# Side-chain swaps in a minibinder against sigma-54

The target is RNA polymerase subunit sigma-54 from Azospirillum, possibly a single domain of it.

Target sequence: MRLPLQVSFRNLHPSEFLEAKIREKAAKLEKVFDGITRCDVVVERPHHDQRKGWMYHVRIDLTVPGGRIAVRGDDSHAHTDPRAAIRDAFDAAQRQLSDWIARKRTVEALEAAD

Starting binder sequence: PSEEELLEMADILIEYADSRKDMEAYTLLEDWVFKLVKRTKSEELVREILRRAEEADPEIYSRVYEAYEDAEYFQ

Predicted complex (target, then binder):
């Protein structure tokens, strides 16, 4: 994978295992669109839920030509299992990336028809 | 560390995960196994760790196996 990737852990011990999973997912995004110039991922454990234990949030920022694609680590993507939080965040990132690609192609087609 | 010492560490982490049954303990064990498999050439050590994880609990085995498999893939 040639995509620049930065992984940060907030309020939890860094994990080479989790970072490897993130790197694998980022490589799949690069295959969807090789114009991504940077991928920044933050894994965080903001607070302990007294009933459920630790909740993990994952944020992803993709730098693309002319913009940014951001997946927010809010409660709708929070998980007690950090593996699930990573999976869900990257699934969202891929959907947003695909939508961005489709919009870009539509704009290019309209401009060419001029 | 010797293989005997590594097996003792594995037992401690497996017993910790089995007693707590939470994501912090599982993540600690997974990360330790991942790092070990990347560094060792001993297939016997890895097999024994997997066997001990399986004896402890199916969930622990599943997590240790995934860490082992991922470490093999990224070598």
């Amino acid at each position: 994978m040639r995509l620049p990737l930065q992984v940060s852990f907030r309020n939890l011990h860094p994990s080479e295992f989790l970072e490897a999973k993130i790197r694998e997912k980022a490589a799949k995004l690069e295959k969807v669109f090789d114009g991504i110039t940077r991928c920044d991922v933050v894994v965080e454990r903001p607070h302990h839920d007294q009933r459920k234990g630790w909740m993990y949030h994952v944020r992803i920022d993709l730098t693309v030509p002319g913009g940014r694609i951001a997946v927010r680590g809010d409660d709708s993507h929070a998980h007690t299992d950090p593996r699930a939080a990573i999976r869900d965040a990257f699934d969202a990132a891929q959907r947003q990336l695909s939508d961005w690609i489709a919009r870009k192609r539509t704009v290019e087609a309209l401009e060419a028809a001029d | 560390p010797s293989e005997e010492e590594l097996l003792e560490m594995a037992d401690i982490l497996i017993e910790y995960a089995d007693s707590r049954k939470d994501m912090e303990a599982y993540t600690l064990l997974e990360d330790w196994v991942f790092k070990l498999v990347k560094r060792t050439k001993s297939e016997e050590l890895v097999r024994e760790i997997l066997r001990r994880a399986e004896e402890a609990d199916p969930e622990i085995y599943s997590r240790v196996y995934e860490a082992y498999e991922d470490a093999e893939y990224f070598q």

The structures and the effects of each swap come from computation, not from laboratory measurement.

## Step 1: E59Q + R63V

Each step is compared with the parent sequence, the best design so far, which at first is the starting binder. In the binder's helix 4, E59 only grazes the target's R83, while R63 forms a salt bridge with the target's D81 and lies near the like-charged R83.

Together, the swaps are expected to hurt, and the parent sequence stays. The variant has no reliable predicted binding arrangement. Valine cannot pair with D81, which is a plausible cause, but E59Q may also contribute.

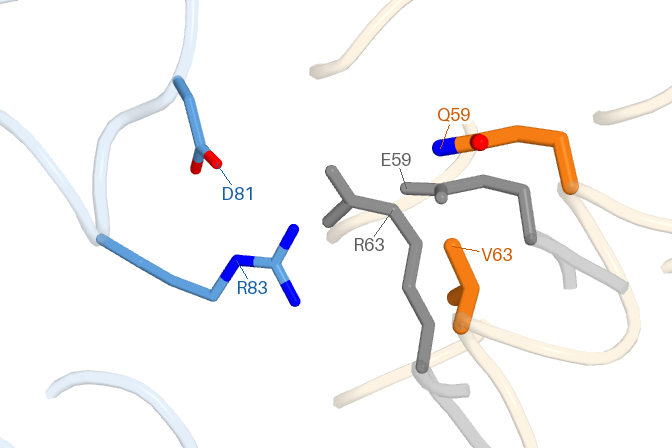
R63V and E59Q near the target's D81 and R83, with old side chains in gray, new ones in orange and target residues in blue. Dashes in these pictures mark polar contacts in a single prediction; the text follows the consensus of the predictions, so the two can differ.

## Step 2: E30A

The binder's E30, in helix 2, rests against the target's F17 and forms a salt bridge with the target's R83.

Alanine here is predicted to be deleterious and is not kept. The complex can no longer be modelled with confidence. Glutamate probably serves two purposes, covering part of the aromatic ring with its stem and pairing with arginine at its tip, and a methyl group does neither well.

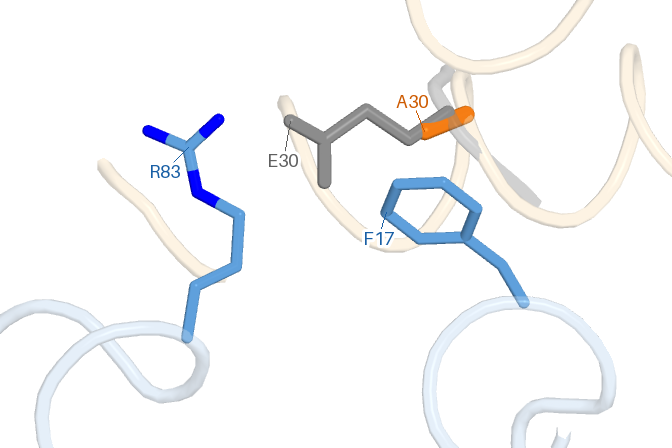
E30A beside the target's F17 and R83.

## Step 3: K35R

K35, in the binder's helix 2, lies against the target's E16. The swap keeps the positive charge but spreads it over a broader group.

The change is predicted to be neutral, so the parent sequence retains lysine. R35 touches E16 just as K35 does, suggesting that either long, basic side chain suits this acidic neighbor.

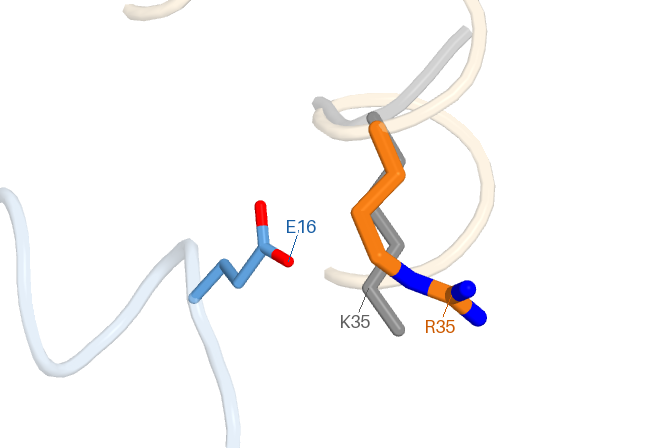
K35R next to the target's E16.

## Step 4: F34A

The ring of the binder's F34, also in helix 2, lies across E16, F17 and A20 on a target helix.

F34A is expected to reduce affinity and is dropped. No dependable placement of the binder emerges. Removing the ring probably leaves a gap over the nonpolar surface of F17 and A20.

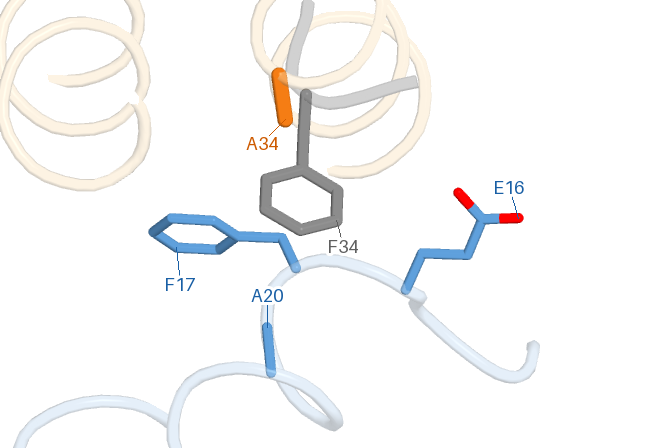
F34A facing the target's E16, F17 and A20.

## Step 5: E30Y + K38I

Both swaps replace charged residues in the binder's helix 2. E30 contacts the target's F17 and pairs with R83, while K38 forms a salt bridge with the target's E16.

This variant is expected to be a weaker binder, and neither swap is carried forward. Its position on the target is uncertain. Tyrosine and isoleucine offer nonpolar surface but no charge to match R83 or E16. The lost pairing at position 30 would fit the E30A result, although the two effects cannot be separated.

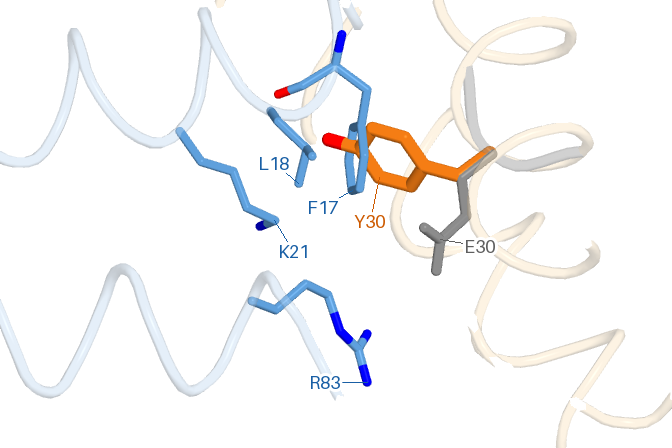
E30Y, with the variant laid onto the parent's pose, near the target's F17, L18, K21 and R83.

## Step 6: E66Q

From helix 4, the binder's E66 touches the target's F17 and K21 and forms salt bridges with K21 and R83.

Glutamine is expected to hurt, so E66 stays. The prediction does not settle on a bound structure. Because glutamine has nearly the size and shape of glutamate, the likely cause is the missing negative charge between the target's basic residues.

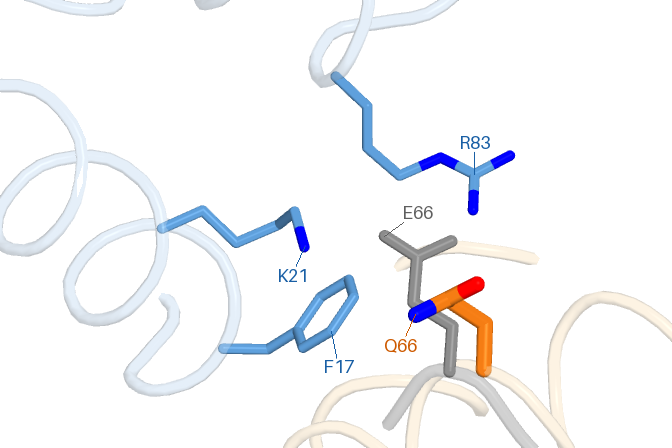
E66Q among the target's F17, K21 and R83.

## Step 7: K38E + R63Q

The binder's K38 pairs with the target's E16, and its R63 pairs with the target's D81 while sitting close to R83.

The combination is predicted to be deleterious and is set aside. There is no trustworthy model of its contacts. E38 would bring a negative charge toward E16, and Q63 would give up the ionic attraction to D81. Either could account for the result.

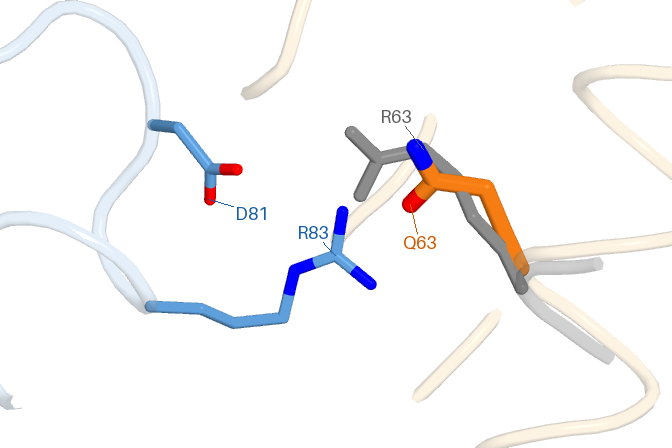
R63Q near the target's D81 and R83.

## Step 8: D31E

D31, in the binder's helix 2, touches the target's S15 and accepts hydrogen bonds from the backbone of E16 and F17. There, at the start of a target helix, backbone NH groups lack their usual helical partners.

The swap is expected to reduce affinity, and aspartate is retained. The variant cannot be placed confidently. The charge is unchanged, so geometry is the likely problem: an extra methylene group may carry the carboxylate past the position needed to cap the helix.

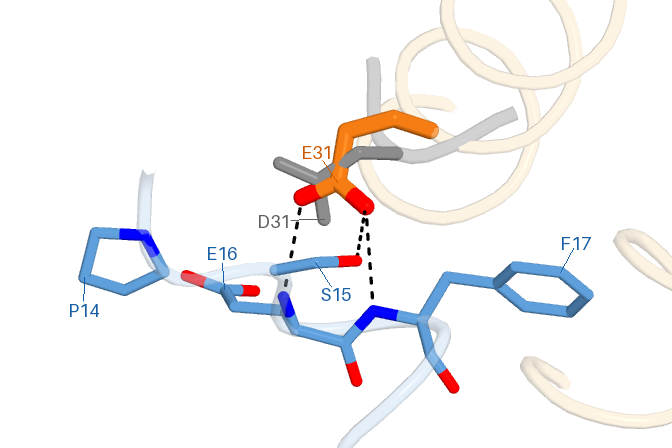
D31E beside the target's P14, S15, E16 and F17.

## Step 9: E24R + E66Q

The binder's E24, in helix 2, forms a salt bridge with R45 on a target strand. The binder's E66 pairs with the target's K21 and R83 and also lies against F17 and K21.

The pair is expected to hurt and is discarded, with the bound arrangement left unresolved. Arginine at position 24 could repel R45. However, E66Q is already predicted to be deleterious alone, so this step says little about E24R.

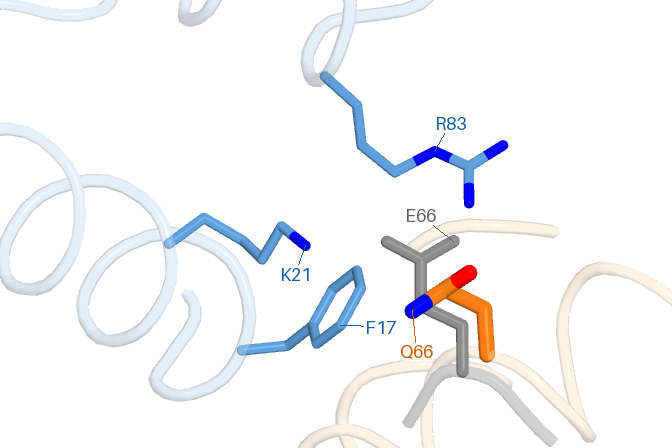
E66Q with the target's F17, K21 and R83.

## Step 10: F34V

The binder's F34 covers the target's E16, F17 and A20. Valine keeps the position hydrophobic with a smaller, branched side chain.

A weaker binder is expected, and the parent sequence is unchanged. As with alanine, no convincing complex is predicted. Hydrophobicity alone appears insufficient, and the site probably needs the reach and broad face of a ring.

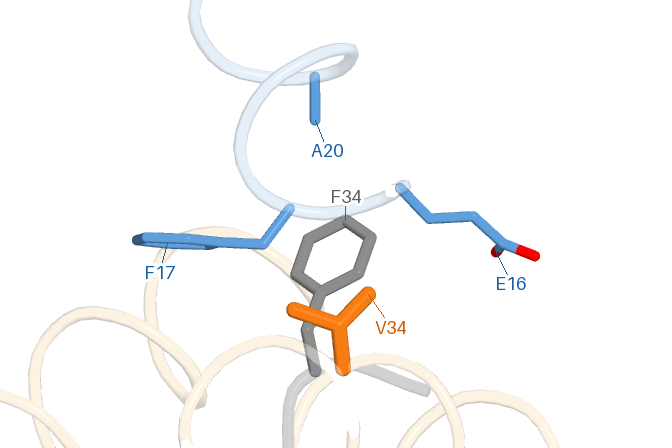
F34V, with the variant laid onto the parent's pose, opposite the target's E16, F17 and A20.

## Step 11: D31S

The binder's D31 sits against the target's S15 and hydrogen bonds to the backbone of E16 and F17. Serine offers a short, uncharged hydroxyl instead.

This swap is predicted to be deleterious and is not adopted. The model leaves the binder's location in doubt. Taken with D31E, the result suggests that capping this helix calls for both the length and the carboxylate of aspartate.

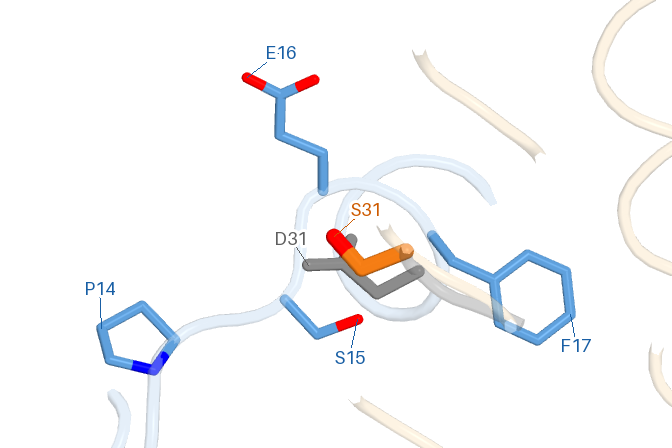
D31S near the target's P14, S15, E16 and F17.

## Step 12: T27I + Y73R

In the binder's helix 2, T27 makes only glancing contact with the target's S15, L18 and P82. Y73, in helix 4, has no consistent contact with the target.

The two swaps are expected to enhance affinity, and the variant becomes the parent sequence. I27 nestles against the target's Y56 and P82, and the binder's M23 now reaches Y56 as well. R73 brushes the target's E24. Replacing threonine's hydroxyl with more hydrocarbon plausibly improves the fit against the tyrosine and proline rings, while arginine complements a nearby acid. Neither swap is tested alone, so the credit belongs to the pair.

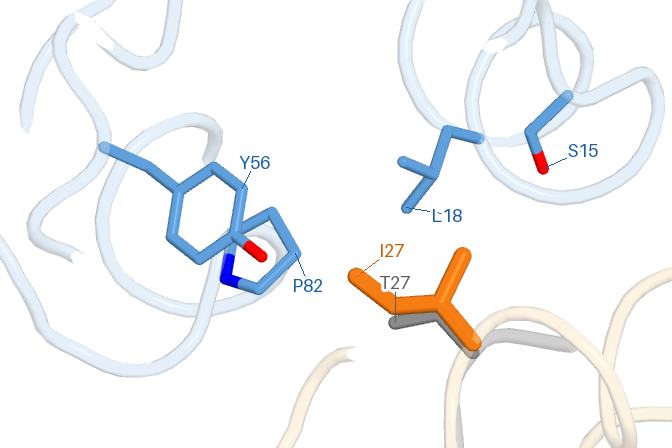
T27I among the target's S15, L18, Y56 and P82.

## Step 13: R63W

The binder's R63 forms a salt bridge with the target's D81, close to the positive R83. Tryptophan substitutes a large, neutral ring system.

The swap is expected to hurt greatly and is rejected. No reliable bound structure is obtained. Loss of the pairing with D81 is a likely factor, shared with the earlier valine and glutamine variants, and the rigid ring may also be hard to accommodate.

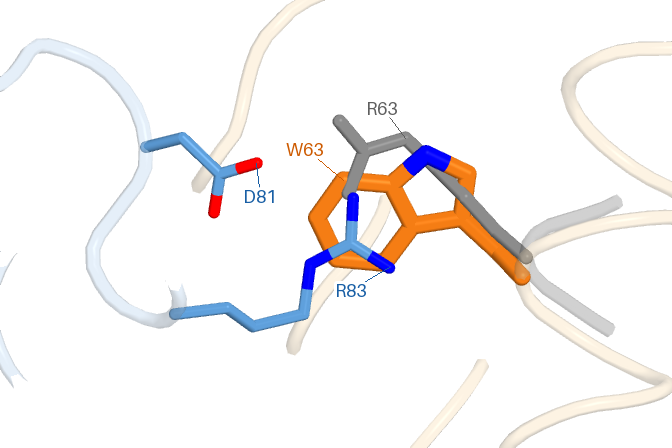
R63W beside the target's D81 and R83.

## Step 14: M23H + E30Y

In the parent sequence, M23 of helix 2 lies against the target's Y56, T80, D81 and P82. The binder's E30 contacts the target's F17 and pairs with R83.

This variant is expected to be a much weaker binder, so both parent residues stay. Its contacts cannot be assigned with confidence. Histidine is more polar and less flexible than methionine and may fit poorly against Y56 and P82. Tyrosine again removes the charge facing R83, so the loss cannot be pinned on M23H.

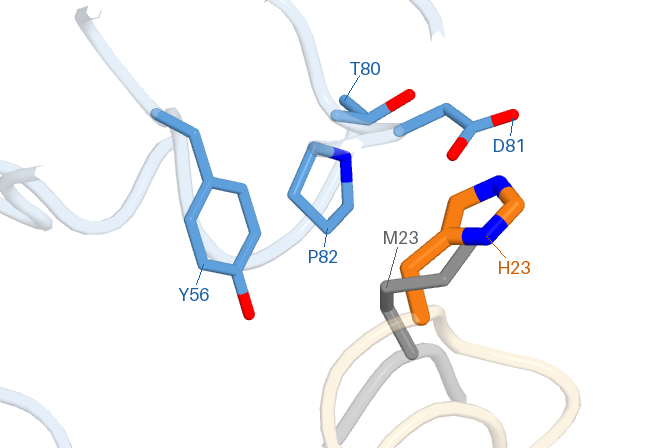
M23H near the target's Y56, T80, D81 and P82.

## Step 15: E30R + F34H

The binder's E30 and F34 lie one helical turn apart, and both touch the target's F17. E30 also pairs with the target's R83, while F34 extends over E16 and A20.

The swaps are predicted to be strongly deleterious and are not kept. The prediction gives no firm placement on the target. Arginine would turn attraction to R83 into repulsion, and histidine would put a smaller, more polar ring on a largely nonpolar patch. Their separate shares are unknown.

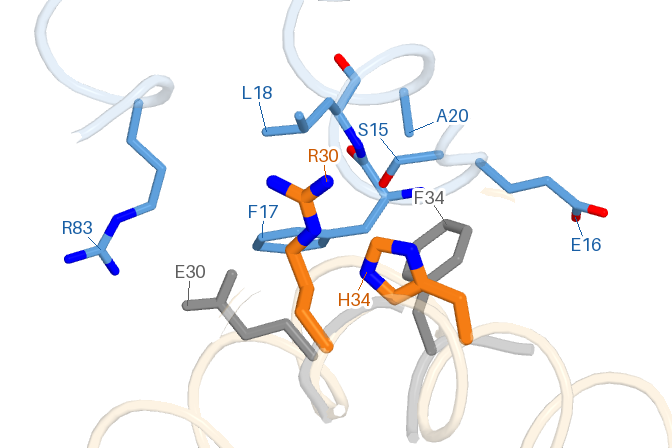
F34H and E30R, with the variant laid onto the parent's pose, near the target's S15, E16, F17, L18, A20 and R83.

## Step 16: F34Y

This swap adds a hydroxyl to the binder's F34 ring, which rests on the target's E16, F17 and A20.

Tyrosine is predicted to be neutral, and phenylalanine remains in the parent sequence. Y34 covers the same target residues, supporting the idea that a six-membered aromatic ring is what this site needs. The salt bridge between the binder's K38 and the target's E16 disappears with no evident cost, so it may be dispensable.

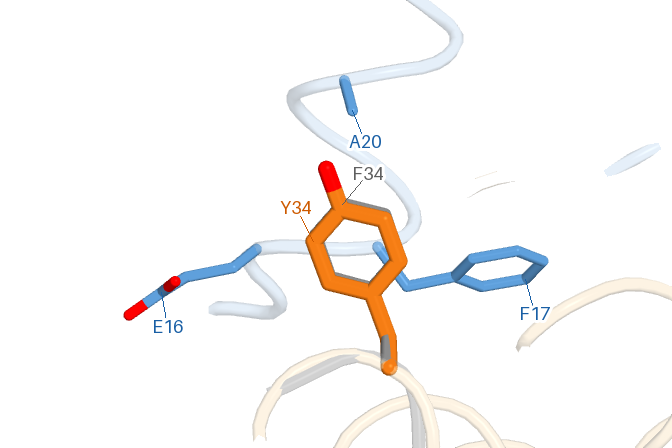
F34Y against the target's E16, F17 and A20.

## Step 17: A67P

A67, in the binder's helix 4, presents its methyl group to the target's F17.

Proline is expected to help, and it enters the parent sequence. P67 still touches F17, while the binder's E66 loses its close packing against the target's K21. These contacts do not explain the gain. Proline usually disrupts the middle of a helix, but here it may fit the aromatic ring better or subtly reposition the backbone.

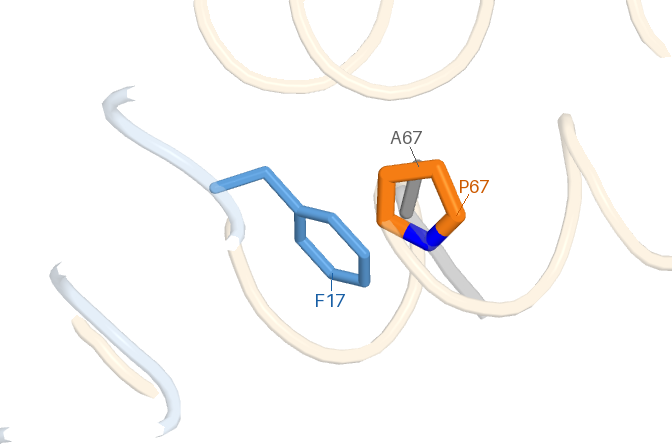
A67P next to the target's F17.

## Step 18: D70L

The binder's D70, about a turn farther along helix 4, touches the target's F17 and forms a salt bridge with K21.

Leucine is expected to enhance affinity and is carried forward. L70 lies against the target's F17, A20 and K21. Elsewhere, the binder's S62 gains a hydrogen bond to the target's R83, and its E59 comes near the like-charged D81. Covering the ring of F17, the methyl of A20 and the hydrocarbon stem of K21 probably outweighs the lost salt bridge, especially as the binder's E66 still pairs with K21.

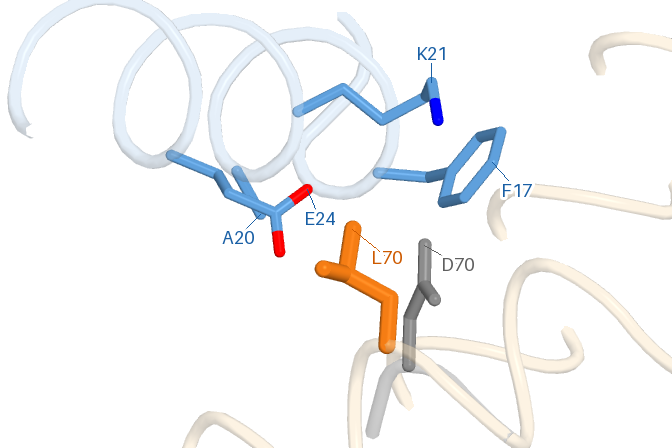
D70L among the target's F17, A20, K21 and E24.

## Step 19: R63W

In the current parent sequence, R63 pairs with the target's D81 and also lies directly against R83, despite their like charges.

Tryptophan is expected to reduce affinity sharply, and R63 is retained. This time the contacts can be modelled: W63 touches the target's F17, R83 and R87, but the pairing with D81 is gone. The binder's S62 loses its hydrogen bond to R83, and its E66 loses both the contact with F17 and the salt bridge to K21. The ring appears to gain its own contacts at the expense of the surrounding polar network.

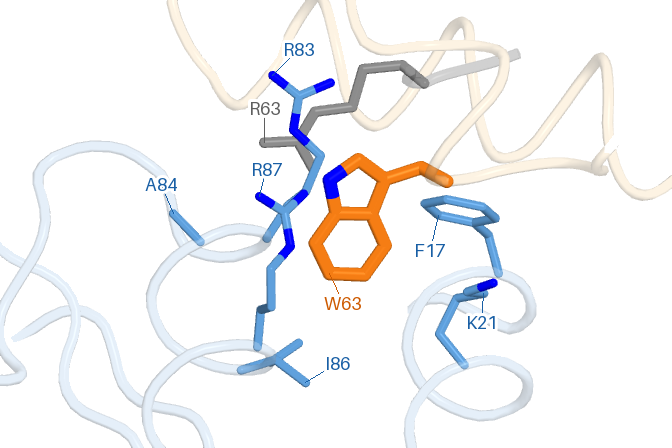
R63W, with the old binder laid onto the new pose, near the target's F17, K21, R83, A84, I86 and R87.

## The resulting design

The best design overall carries T27I + A67P + D70L + Y73R. It is expected to be a much stronger binder than the starting sequence, and its interface is predicted with confidence. In this model, the binder's R73 forms a salt bridge with the target's E24.

Final binder sequence: PSEEELLEMADILIEYADSRKDMEAYILLEDWVFKLVKRTKSEELVREILRRAEEADPEIYSRVYEPYELAERFQ

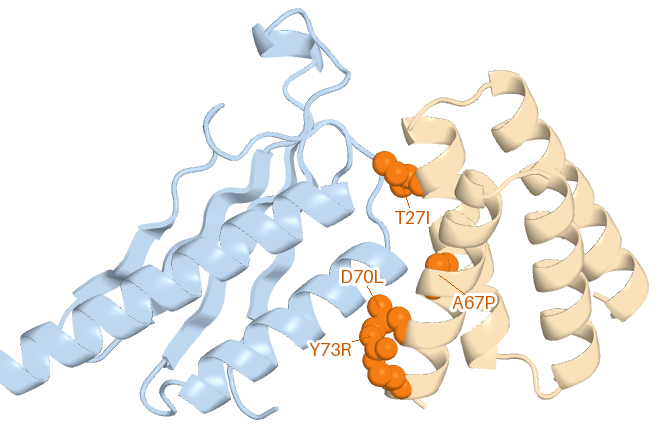
The whole final complex, with the target in pale blue, the binder in pale orange and the side chains that differ from the start as orange spheres.

## What this target wants from a binder

The predictions favor close nonpolar packing around the target's F17 and A20. Binder position 34 needs a large aromatic ring, either phenylalanine or tyrosine. Leucine is preferred to aspartate at 70, and proline to alanine at 67, though the proline result may be specific to this backbone. A second patch, the target's Y56 and P82, is covered by the binder's M23 and I27. The support for I27 is shared with R73, which faces the target's E24.

Around these patches, the predictions favor precisely placed charges on the binder: aspartate at 31 to cap the target helix at E16 and F17, glutamate at 30 facing R83, glutamate at 66 between K21 and R83, and arginine at 63 facing D81. Position 35 accepts lysine or arginine.

The changes to avoid are shrinking the side chain at 34, lengthening or neutralizing the one at 31, removing the negative charge at 30 or 66, and placing tryptophan at 63. Not every salt bridge needs to be preserved, however: at position 70, the predictions favor trading one for a better nonpolar fit.